Scientist: The target is 2-aminomuconate deaminase from Pseudomonas: MKNDPIQRCFSAAKWEKAGGYCRALRAGNIIVTSGTVAFDEDGNPYAPNDVYLQTRRCLEIIEAALQQLGTDRTRIIATRMYTTNVNWWPEIAKAHKAFFDGCEPTTMLLGVCALIGPEYLVEIEAQAQAATP

The starting binder is this nanobody, numbered sequentially along its chain: QVKLQQSGGGLVQPGGSLRLSCAASESISSFDRAGWYRQAPGNQRELVATILDDDITSYADSVKGRFTISRDNAKNTVYLQMNNLEPGDTAVYYCNLIEHRKYGPDKIYWGQGTQVTVSS

Co-folded model of the target and the binder:
Amino acid sequence: MKNDPIQRCFSAAKWEKAGGYCRALRAGNIIVTSGTVAFDEDGNPYAPNDVYLQTRRCLEIIEAALQQLGTDRTRIIATRMYTTNVNWWPEIAKAHKAFFDGCEPTTMLLGVCALIGPEYLVEIEAQAQAATP
Amino acid sequence: QVKLQQSGGGLVQPGGSLRLSCAASESISSFDRAGWYRQAPGNQRELVATILDDDITSYADSVKGRFTISRDNAKNTVYLQMNNLEPGDTAVYYCNLIEHRKYGPDKIYWGQGTQVTVSS
């Protein structure tokens, strides 16, 4: 039985250290991400009133983490998206489509009462399957 | 590189109307989204209205029913029709276009800003 090492990557978000979690984790060829909200390079809220830009930013943060772990958006098999207002679905879906055109994952969009801060309009988690070496 | 040239602002009395224009140096029909933001002194820039490439629109609650975003692909221009203006609408208004990029971050182009002043 092969030993499948665990690899982790971290981002600029300070709460990863405070909360004891990573941005993404690779176990063999399976990669999962933590729930990701839109933060800028300094870890501050990005585009607080713009769910399209936040959706794109969440996905960009996720892809940057996948790239540190040896893959990219083409290997994402599922996204799960959580929003504080499901009526924003056209903006969220457009951003998701633009990001995944040609490599569409499975997906889900749910409404939730709140995210970790009022500035955050959407949170995304993803799962990827990297190619076998 | 896309350049955005804004026009149409100015001084208006409460209850009045203005139409903002945002002309792009290239075709706008291929961009994912056009939008209008505004920023009053001392405040963060806030999203006012958006229009997607399939013409679905969205508005901030504070402007619903009073503002209308539209575009004319033949003129490469995005518009914001602002009716029943209130003093609280006083701000610098910025248009933007979002270019889809298959790889890397989306590219966002901003107009130079147009002052709208609603005086009592």

All structures and binding outcomes here are computed predictions rather than measurements.

The first candidate is Ile98Glu in the binder's CDR3, where isoleucine rests against the target's Tyr52 and Leu53. After this swap, how well does the nanobody bind?

Colleague: Far less well, the prediction says, and no reliable binding arrangement emerges. Burying a charge against those hydrophobic side chains is probably costly. The starting design remains the running best.

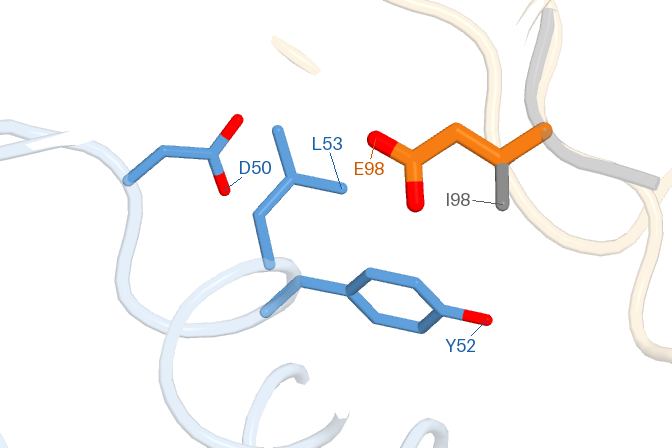
Ile98Glu is overlaid on the earlier pose near target Asp50, Tyr52 and Leu53, with the old side chain gray, the new one orange and target residues blue. The close-ups each come from a single predicted structure, whose polar contacts are dashed; the text counts only contacts that most of the models share.

Scientist: In CDR2, Asp53 forms a salt bridge with target Lys94. True or false: Asp53Tyr strengthens binding.

Colleague: False; predicted binding gets much weaker, and the nanobody cannot be placed with confidence. Neutral tyrosine cannot replace the charge pairing, which may explain the loss. Asp53 stays.

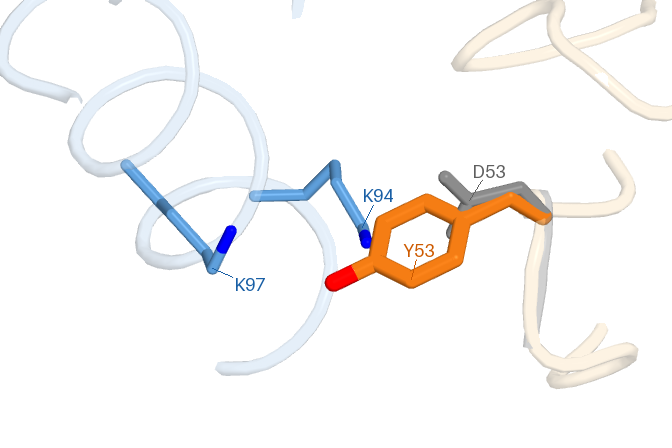
Asp53Tyr is overlaid on the earlier pose beside target Lys94 and Lys97.

Scientist: CDR1's Asp32 hydrogen-bonds to target Tyr52. CDR3's Asp106 lies against target Arg56 and forms a salt bridge with it, but is also near the target's negative Glu60. Should Asp32Tyr with Asp106Leu be considered a downgrade?

Colleague: No, a predicted upgrade, and both swaps enter the running best. Tyr32 lies against target Lys94 and Ala98, Leu106 keeps contact with Arg56, and binder Asp54 gains a salt bridge to Lys94. Added packing and less repulsion from Glu60 could both help, though their shares can't be separated.

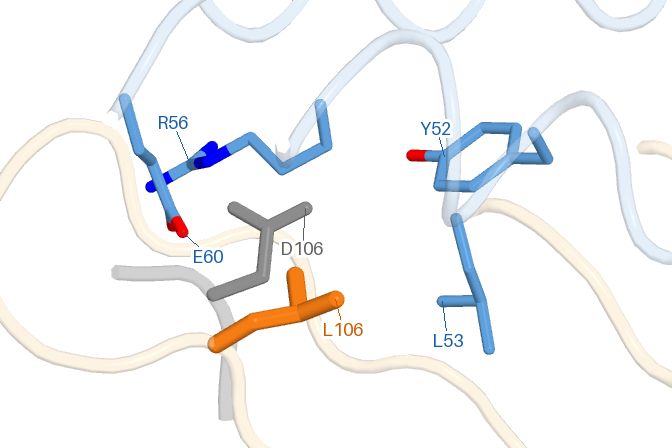
Asp106Leu is shown with target Tyr52, Leu53, Arg56 and Glu60.

Scientist: Binder Ile98 now contacts target Tyr52. Is Ile98Leu an improvement over the running best?

Colleague: No, it's a predicted step backward, so it isn't kept here. Leucine reaches both Tyr52 and Leu53 on the target, so the contacts don't explain the decline.

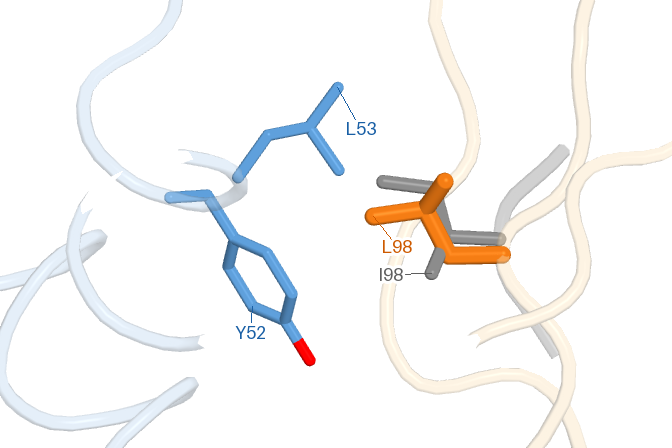
Ile98Leu appears beside target Tyr52 and Leu53.

Scientist: In CDR2, Leu52 nestles against target Pro90, Glu91 and Lys94, while Asp53 pairs with that lysine. Does Leu52Ala with Asp53Ile strengthen the binder's hold?

Colleague: No, modelled binding gets far weaker, with no dependable placement, and neither swap is kept. Alanine probably gives up packing, and isoleucine cannot form the salt bridge.

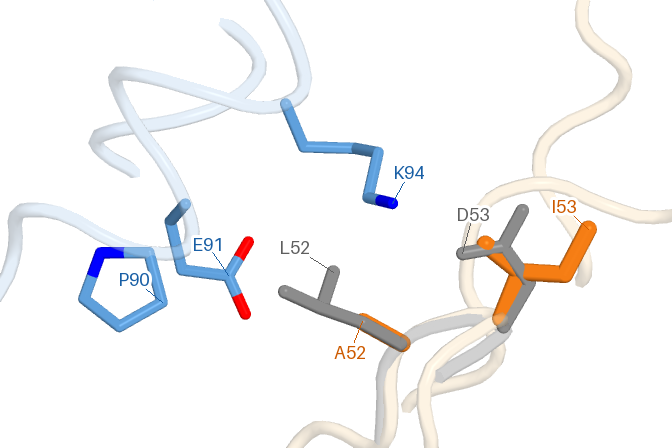
Leu52Ala and Asp53Ile are overlaid on the earlier pose near target Pro90, Glu91 and Lys94.

Scientist: CDR3's His100 touches target Ala98 and hydrogen-bonds to its backbone. After His100Ser, how well does the nanobody bind?

Colleague: Better than before, by the prediction, so Ser100 joins the running best. Serine makes no steady target contact, and binder Lys102 loses its backbone hydrogen bond to target Arg73, while binder Asp53 gains packing against target Lys94. A smaller residue may let the loops settle more comfortably, but the contacts give no clear explanation.

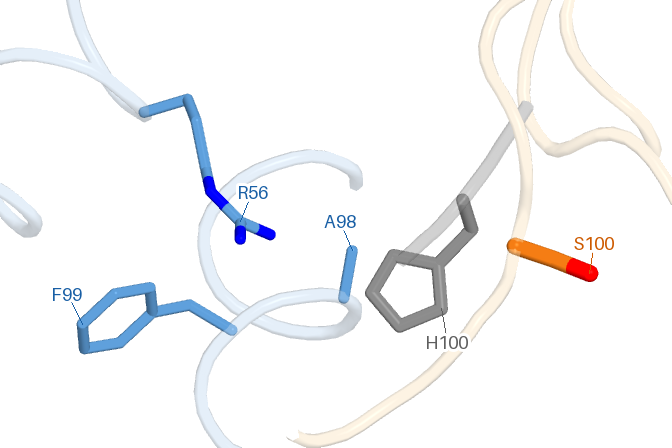
His100Ser is shown with target Arg56, Ala98 and Phe99.

Scientist: Binder Leu52 touches target Pro90, Glu91 and Lys94, and binder Leu106 touches target Arg56. True or false: Leu52Phe with Leu106Ile strengthens binding.

Colleague: False; computed binding gets weaker, and both leucines stay. Phe52 trades Pro90 for target Tyr52, and Ile106 adds target Leu53. Binder Tyr32 and Ser58 gain contacts, but binder Asp53 and Ile56 stop packing against Lys94 and Pro90, respectively. The ring may unsettle CDR2, though either swap could contribute.

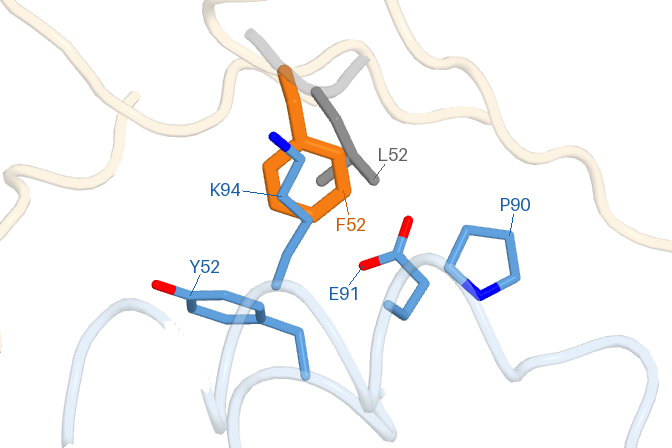
Leu52Phe appears with target Tyr52, Pro90, Glu91 and Lys94.

Scientist: Binder Tyr32 rests on target Lys94 and Ala98, and binder Leu106 on target Arg56. Should Tyr32Asp with Leu106Phe count as a downgrade?

Colleague: Yes, a predicted downgrade, so neither carries forward. Asp32 hydrogen-bonds to target Tyr52 and touches Lys94, Phe106 spans target Leu53, Arg56 and Glu60, and binder Lys102 regains its backbone bond to target Arg73. Losing the tyrosine's packing or enlarging position 106 might outweigh those gains.

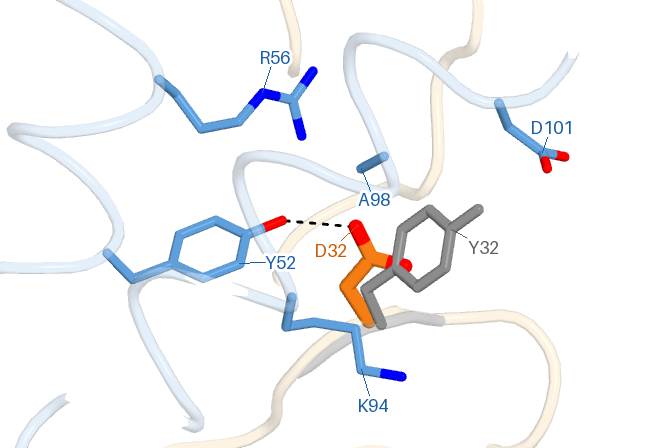
Tyr32Asp is shown among target Tyr52, Arg56, Lys94, Ala98 and Asp101.

Scientist: Take Leu52Phe alone, replacing the binder leucine that meets target Pro90, Glu91 and Lys94. Is that an improvement?

Colleague: No, it's a step backward in the prediction, and Leu52 stays. The ring again trades Pro90 for target Tyr52. Despite new contacts elsewhere, binder Ile56 leaves Pro90, and binder Asp53 loses both its packing and its salt bridge with Lys94. This suggests that phenylalanine alone is enough to displace its neighbours.

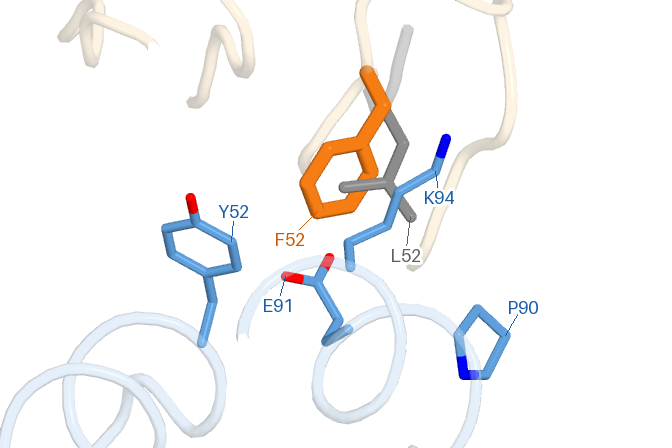
Leu52Phe is drawn beside target Tyr52, Pro90, Glu91 and Lys94.

Scientist: In CDR3, Ile98 touches target Tyr52, while Glu99 and Arg101 have no lasting target contacts. Does combining Ile98Leu, Glu99Arg and Arg101Asp strengthen the hold?

Colleague: Yes, it strengthens predicted binding, and all three enter the running best. Leu98 touches target Tyr52 and Leu53. Binder Arg99 and Asp101 make no steady contact, yet binder Tyr103 gains a backbone hydrogen bond to target Arg73 and packing against target Thr74. Since Ile98Leu alone fares worse in an earlier background, the charge reversals may help by reshaping the loop, but neither is tested separately.

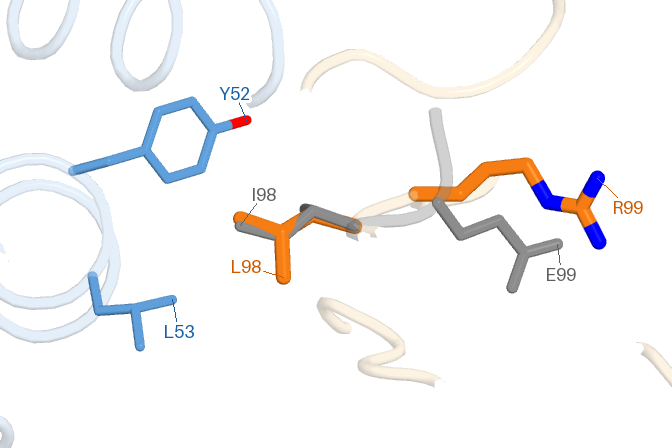
Ile98Leu and Glu99Arg are shown with target Tyr52 and Leu53.

Scientist: Binder Leu106 still leans on target Arg56. After Leu106Trp, how well does the nanobody bind?

Colleague: It is expected to bind far less well, and no trustworthy complex emerges. Tryptophan is probably too bulky for this spot, so leucine stays.

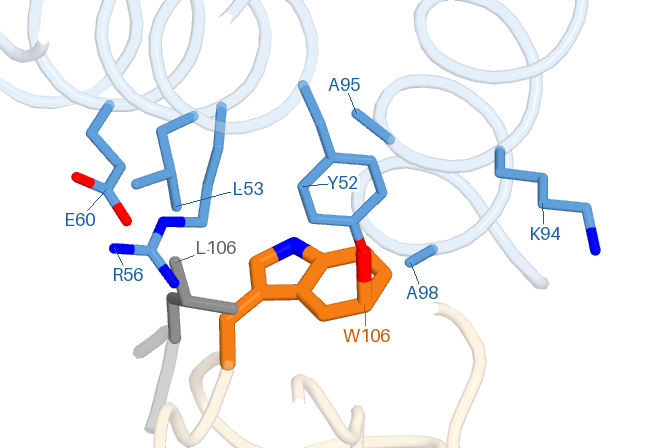
Leu106Trp appears with target residues including Tyr52, Leu53, Arg56 and Glu60.

Scientist: True or false: Leu106Val, shortening that same side chain against target Arg56, strengthens binding.

Colleague: False; predicted binding gets weaker, and the swap is dropped. Valine only grazes target Leu53, Arg56 and Glu60, so it seems to lack the reach to pack well against the arginine.

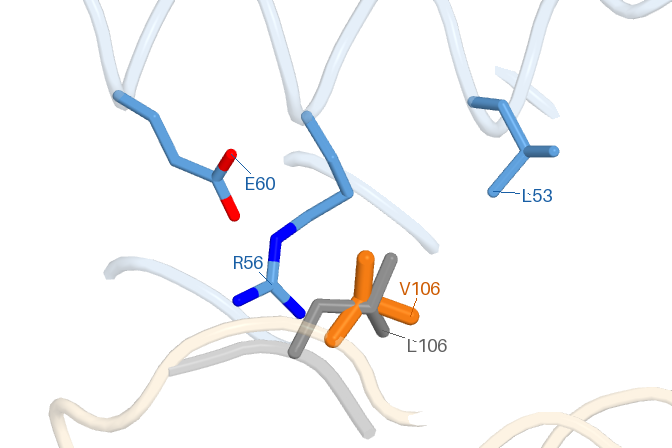
Leu106Val is shown beside target Leu53, Arg56 and Glu60.

Scientist: CDR3's Gly104 hydrogen-bonds through its backbone to target Arg56. Should the Gly104Leu candidate be considered a downgrade?

Colleague: Yes, a large predicted downgrade, with no convincing bound arrangement. Glycine allows backbone angles that other residues resist, and the loop may need them to make that bond. Gly104 stays.

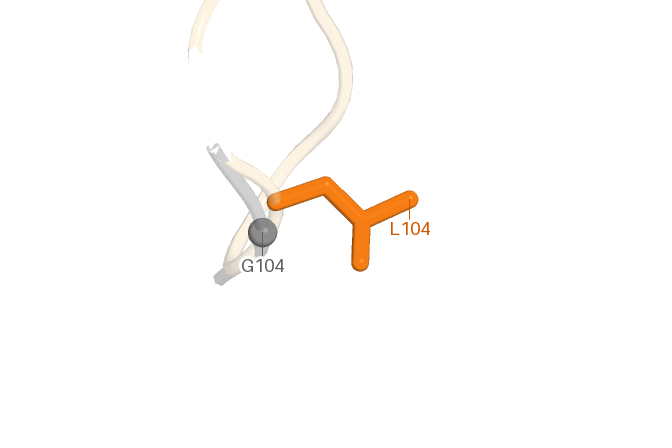
Gly104Leu is shown with no target residue near enough to draw.

Scientist: Binder Leu52 contacts target Pro90, Glu91 and Lys94, binder Asp53 pairs with Lys94, and binder Ser100 just brushes target Arg56 and Ala98. Are Leu52Asp, Asp53Tyr and Ser100Glu together an improvement?

Colleague: No, they're a big step backward as modelled, and none is kept. Asp52 forms a salt bridge with Lys94 but sits near the negative Glu91, and Tyr53 has no steady partner. Glu100 pairs with Arg56 and hydrogen-bonds to target Tyr52. Meanwhile, binder Arg33 and Thr50 lose their bonds to Glu91, and Arg33 leaves Tyr52. The new salt bridges apparently cannot make up for that disrupted network.

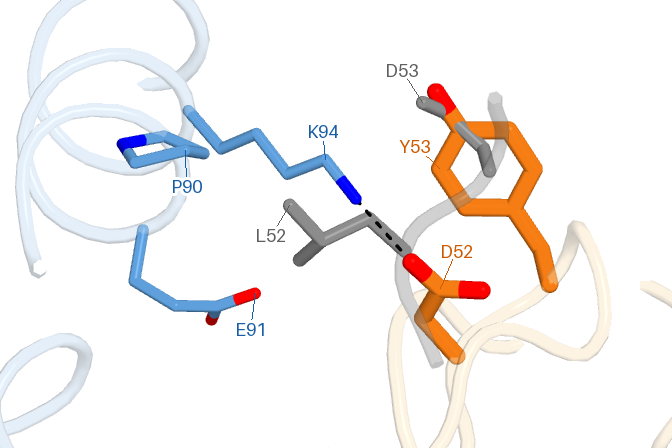
Leu52Asp and Asp53Tyr appear with target Pro90, Glu91 and Lys94.

Scientist: Binder Asp53 pairs with target Lys94, and binder Ile56 rests on target Pro90. Binder Tyr103 lies against target Arg73, Thr74 and Cys103, with hydrogen bonds to Arg73 and the backbone of target Gly102. Does combining Asp53Glu, Ile56Ser and Tyr103Lys strengthen the hold?

Colleague: No, computed binding gets far weaker, the placement is uncertain, and the running best stands. Glutamate may be too long, serine offers less packing surface, and lysine puts a positive charge near Arg73. Any of these could be responsible.

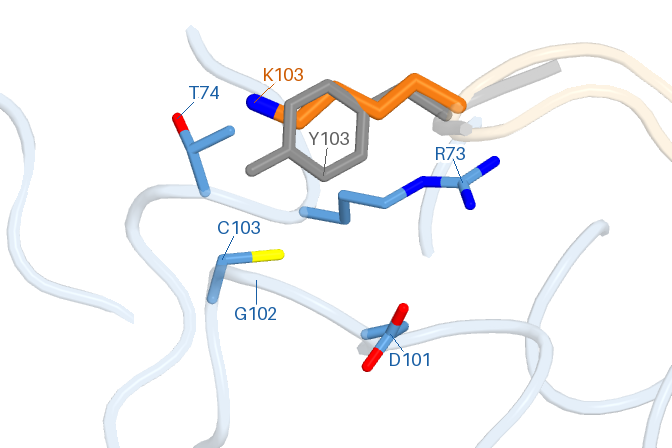
Tyr103Lys is shown with target Arg73, Thr74, Asp101, Gly102 and Cys103.

Scientist: After Ile56Met, at the CDR2 position touching target Pro90, how well does the nanobody bind?

Colleague: About as well as before, by the prediction. Methionine also rests on Pro90, suggesting that either hydrophobic side chain can cover the proline ring. The running best keeps Ile56.

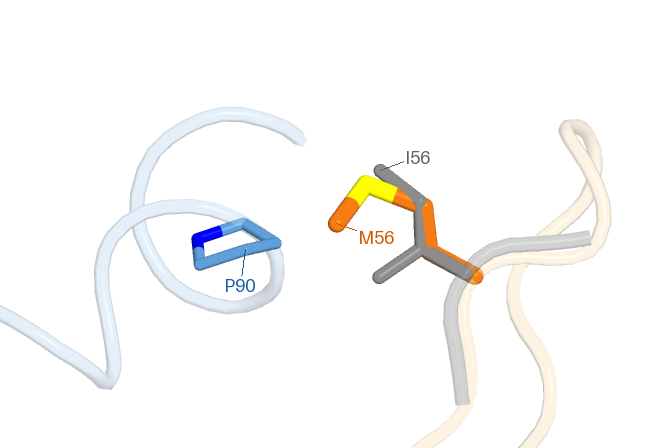
Ile56Met appears next to target Pro90.

Scientist: In CDR3, Pro105 lightly brushes target Arg56, and Leu106 lies against it. True or false: Pro105Glu with Leu106Val strengthens binding.

Colleague: False; binding is predicted to weaken, and neither is kept. Glu105 meets the like-charged target Glu60. Val106 touches Arg56 and gains a backbone hydrogen bond to Glu60, and binder Gly104 gains one to target Arg73. However, binder Tyr103 loses its packing against target Arg73, Thr74 and Cys103. Repulsion, the loss of proline's rigidity and the shorter valine could each play a part.

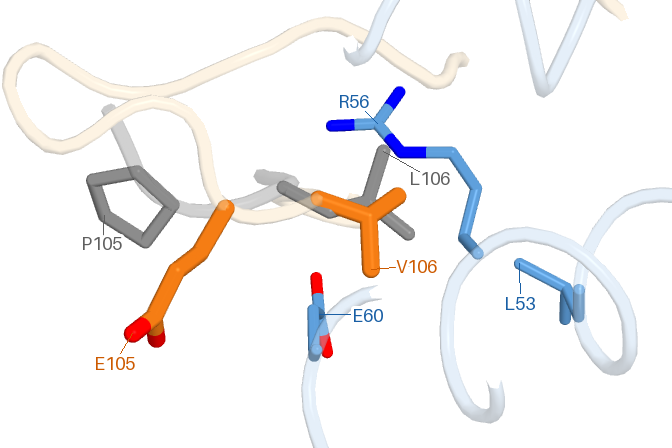
Pro105Glu and Leu106Val are shown with target Leu53, Arg56 and Glu60.

Scientist: Binder Tyr103 sits against target Arg73, Thr74 and Cys103, and hydrogen-bonds to Arg73 and the backbone of target Gly102. Should Tyr103Phe be considered a downgrade?

Colleague: No, essentially a lateral move in predicted binding, and Tyr103 stays. Phenylalanine keeps the backbone bond to Arg73 and lies against Thr74, Gly102 and Cys103. The hydrogen bond to Gly102 disappears, so the hydroxyl seems to add little.

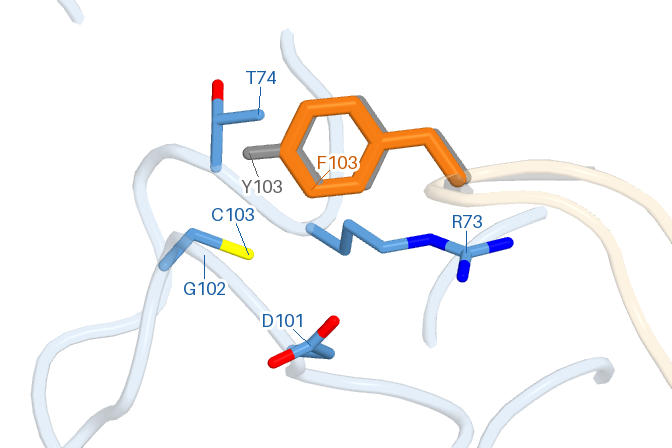
Tyr103Phe appears among target Arg73, Thr74, Asp101, Gly102 and Cys103.

Scientist: Which design is best overall?

Colleague: The one carrying Asp32Tyr, Ile98Leu, Glu99Arg, His100Ser, Arg101Asp and Asp106Leu. It is predicted to bind far better than the start, with a confidently modelled interface.

Its sequence is: QVKLQQSGGGLVQPGGSLRLSCAASESISSFYRAGWYRQAPGNQRELVATILDDDITSYADSVKGRFTISRDNAKNTVYLQMNNLEPGDTAVYYCNLLRSDKYGPLKIYWGQGTQVTVSS

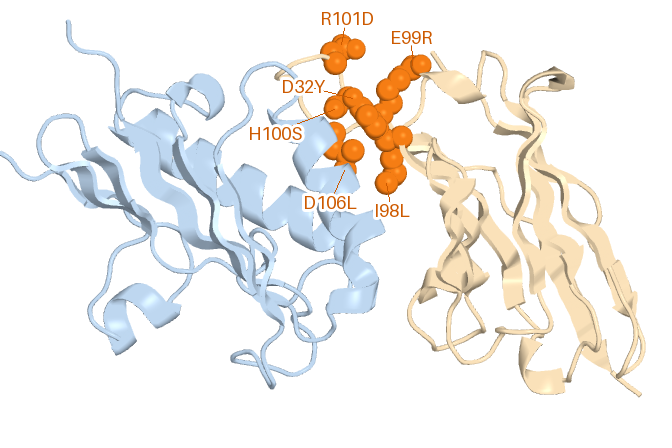
The whole final complex shows the target in pale blue and the binder in pale orange, with side chains that differ from the start as orange spheres.

Scientist: What does this target want from a binder?

Colleague: The predictions favor acidic binder residues at 53 and 54 to meet target Lys94, with Tyr32 and Leu52 packed alongside, and isoleucine or methionine at 56 over target Pro90. Binder Arg33, Tyr37, Leu47 and Thr50 engage the target's Asp50 and Glu91, and binder Ile108 covers target Leu53, though no swap tests these positions.

In CDR3, they favor a hydrophobic residue at 98 against target Tyr52 and Leu53, an aromatic ring at 103 near target Thr74, and Gly104 and Leu106 against target Arg56. They also favor serine over histidine at 100, and Arg99 and Asp101 in combination with Leu98, so positions with little target contact deserve attention too.

They argue against an acid at binder position 98, phenylalanine at 52, losing the charge at 53, bulk at 104, and tryptophan or valine at 106. Extra contacts alone are a poor guide, because several candidates gain some while disturbing others and are predicted to bind less well.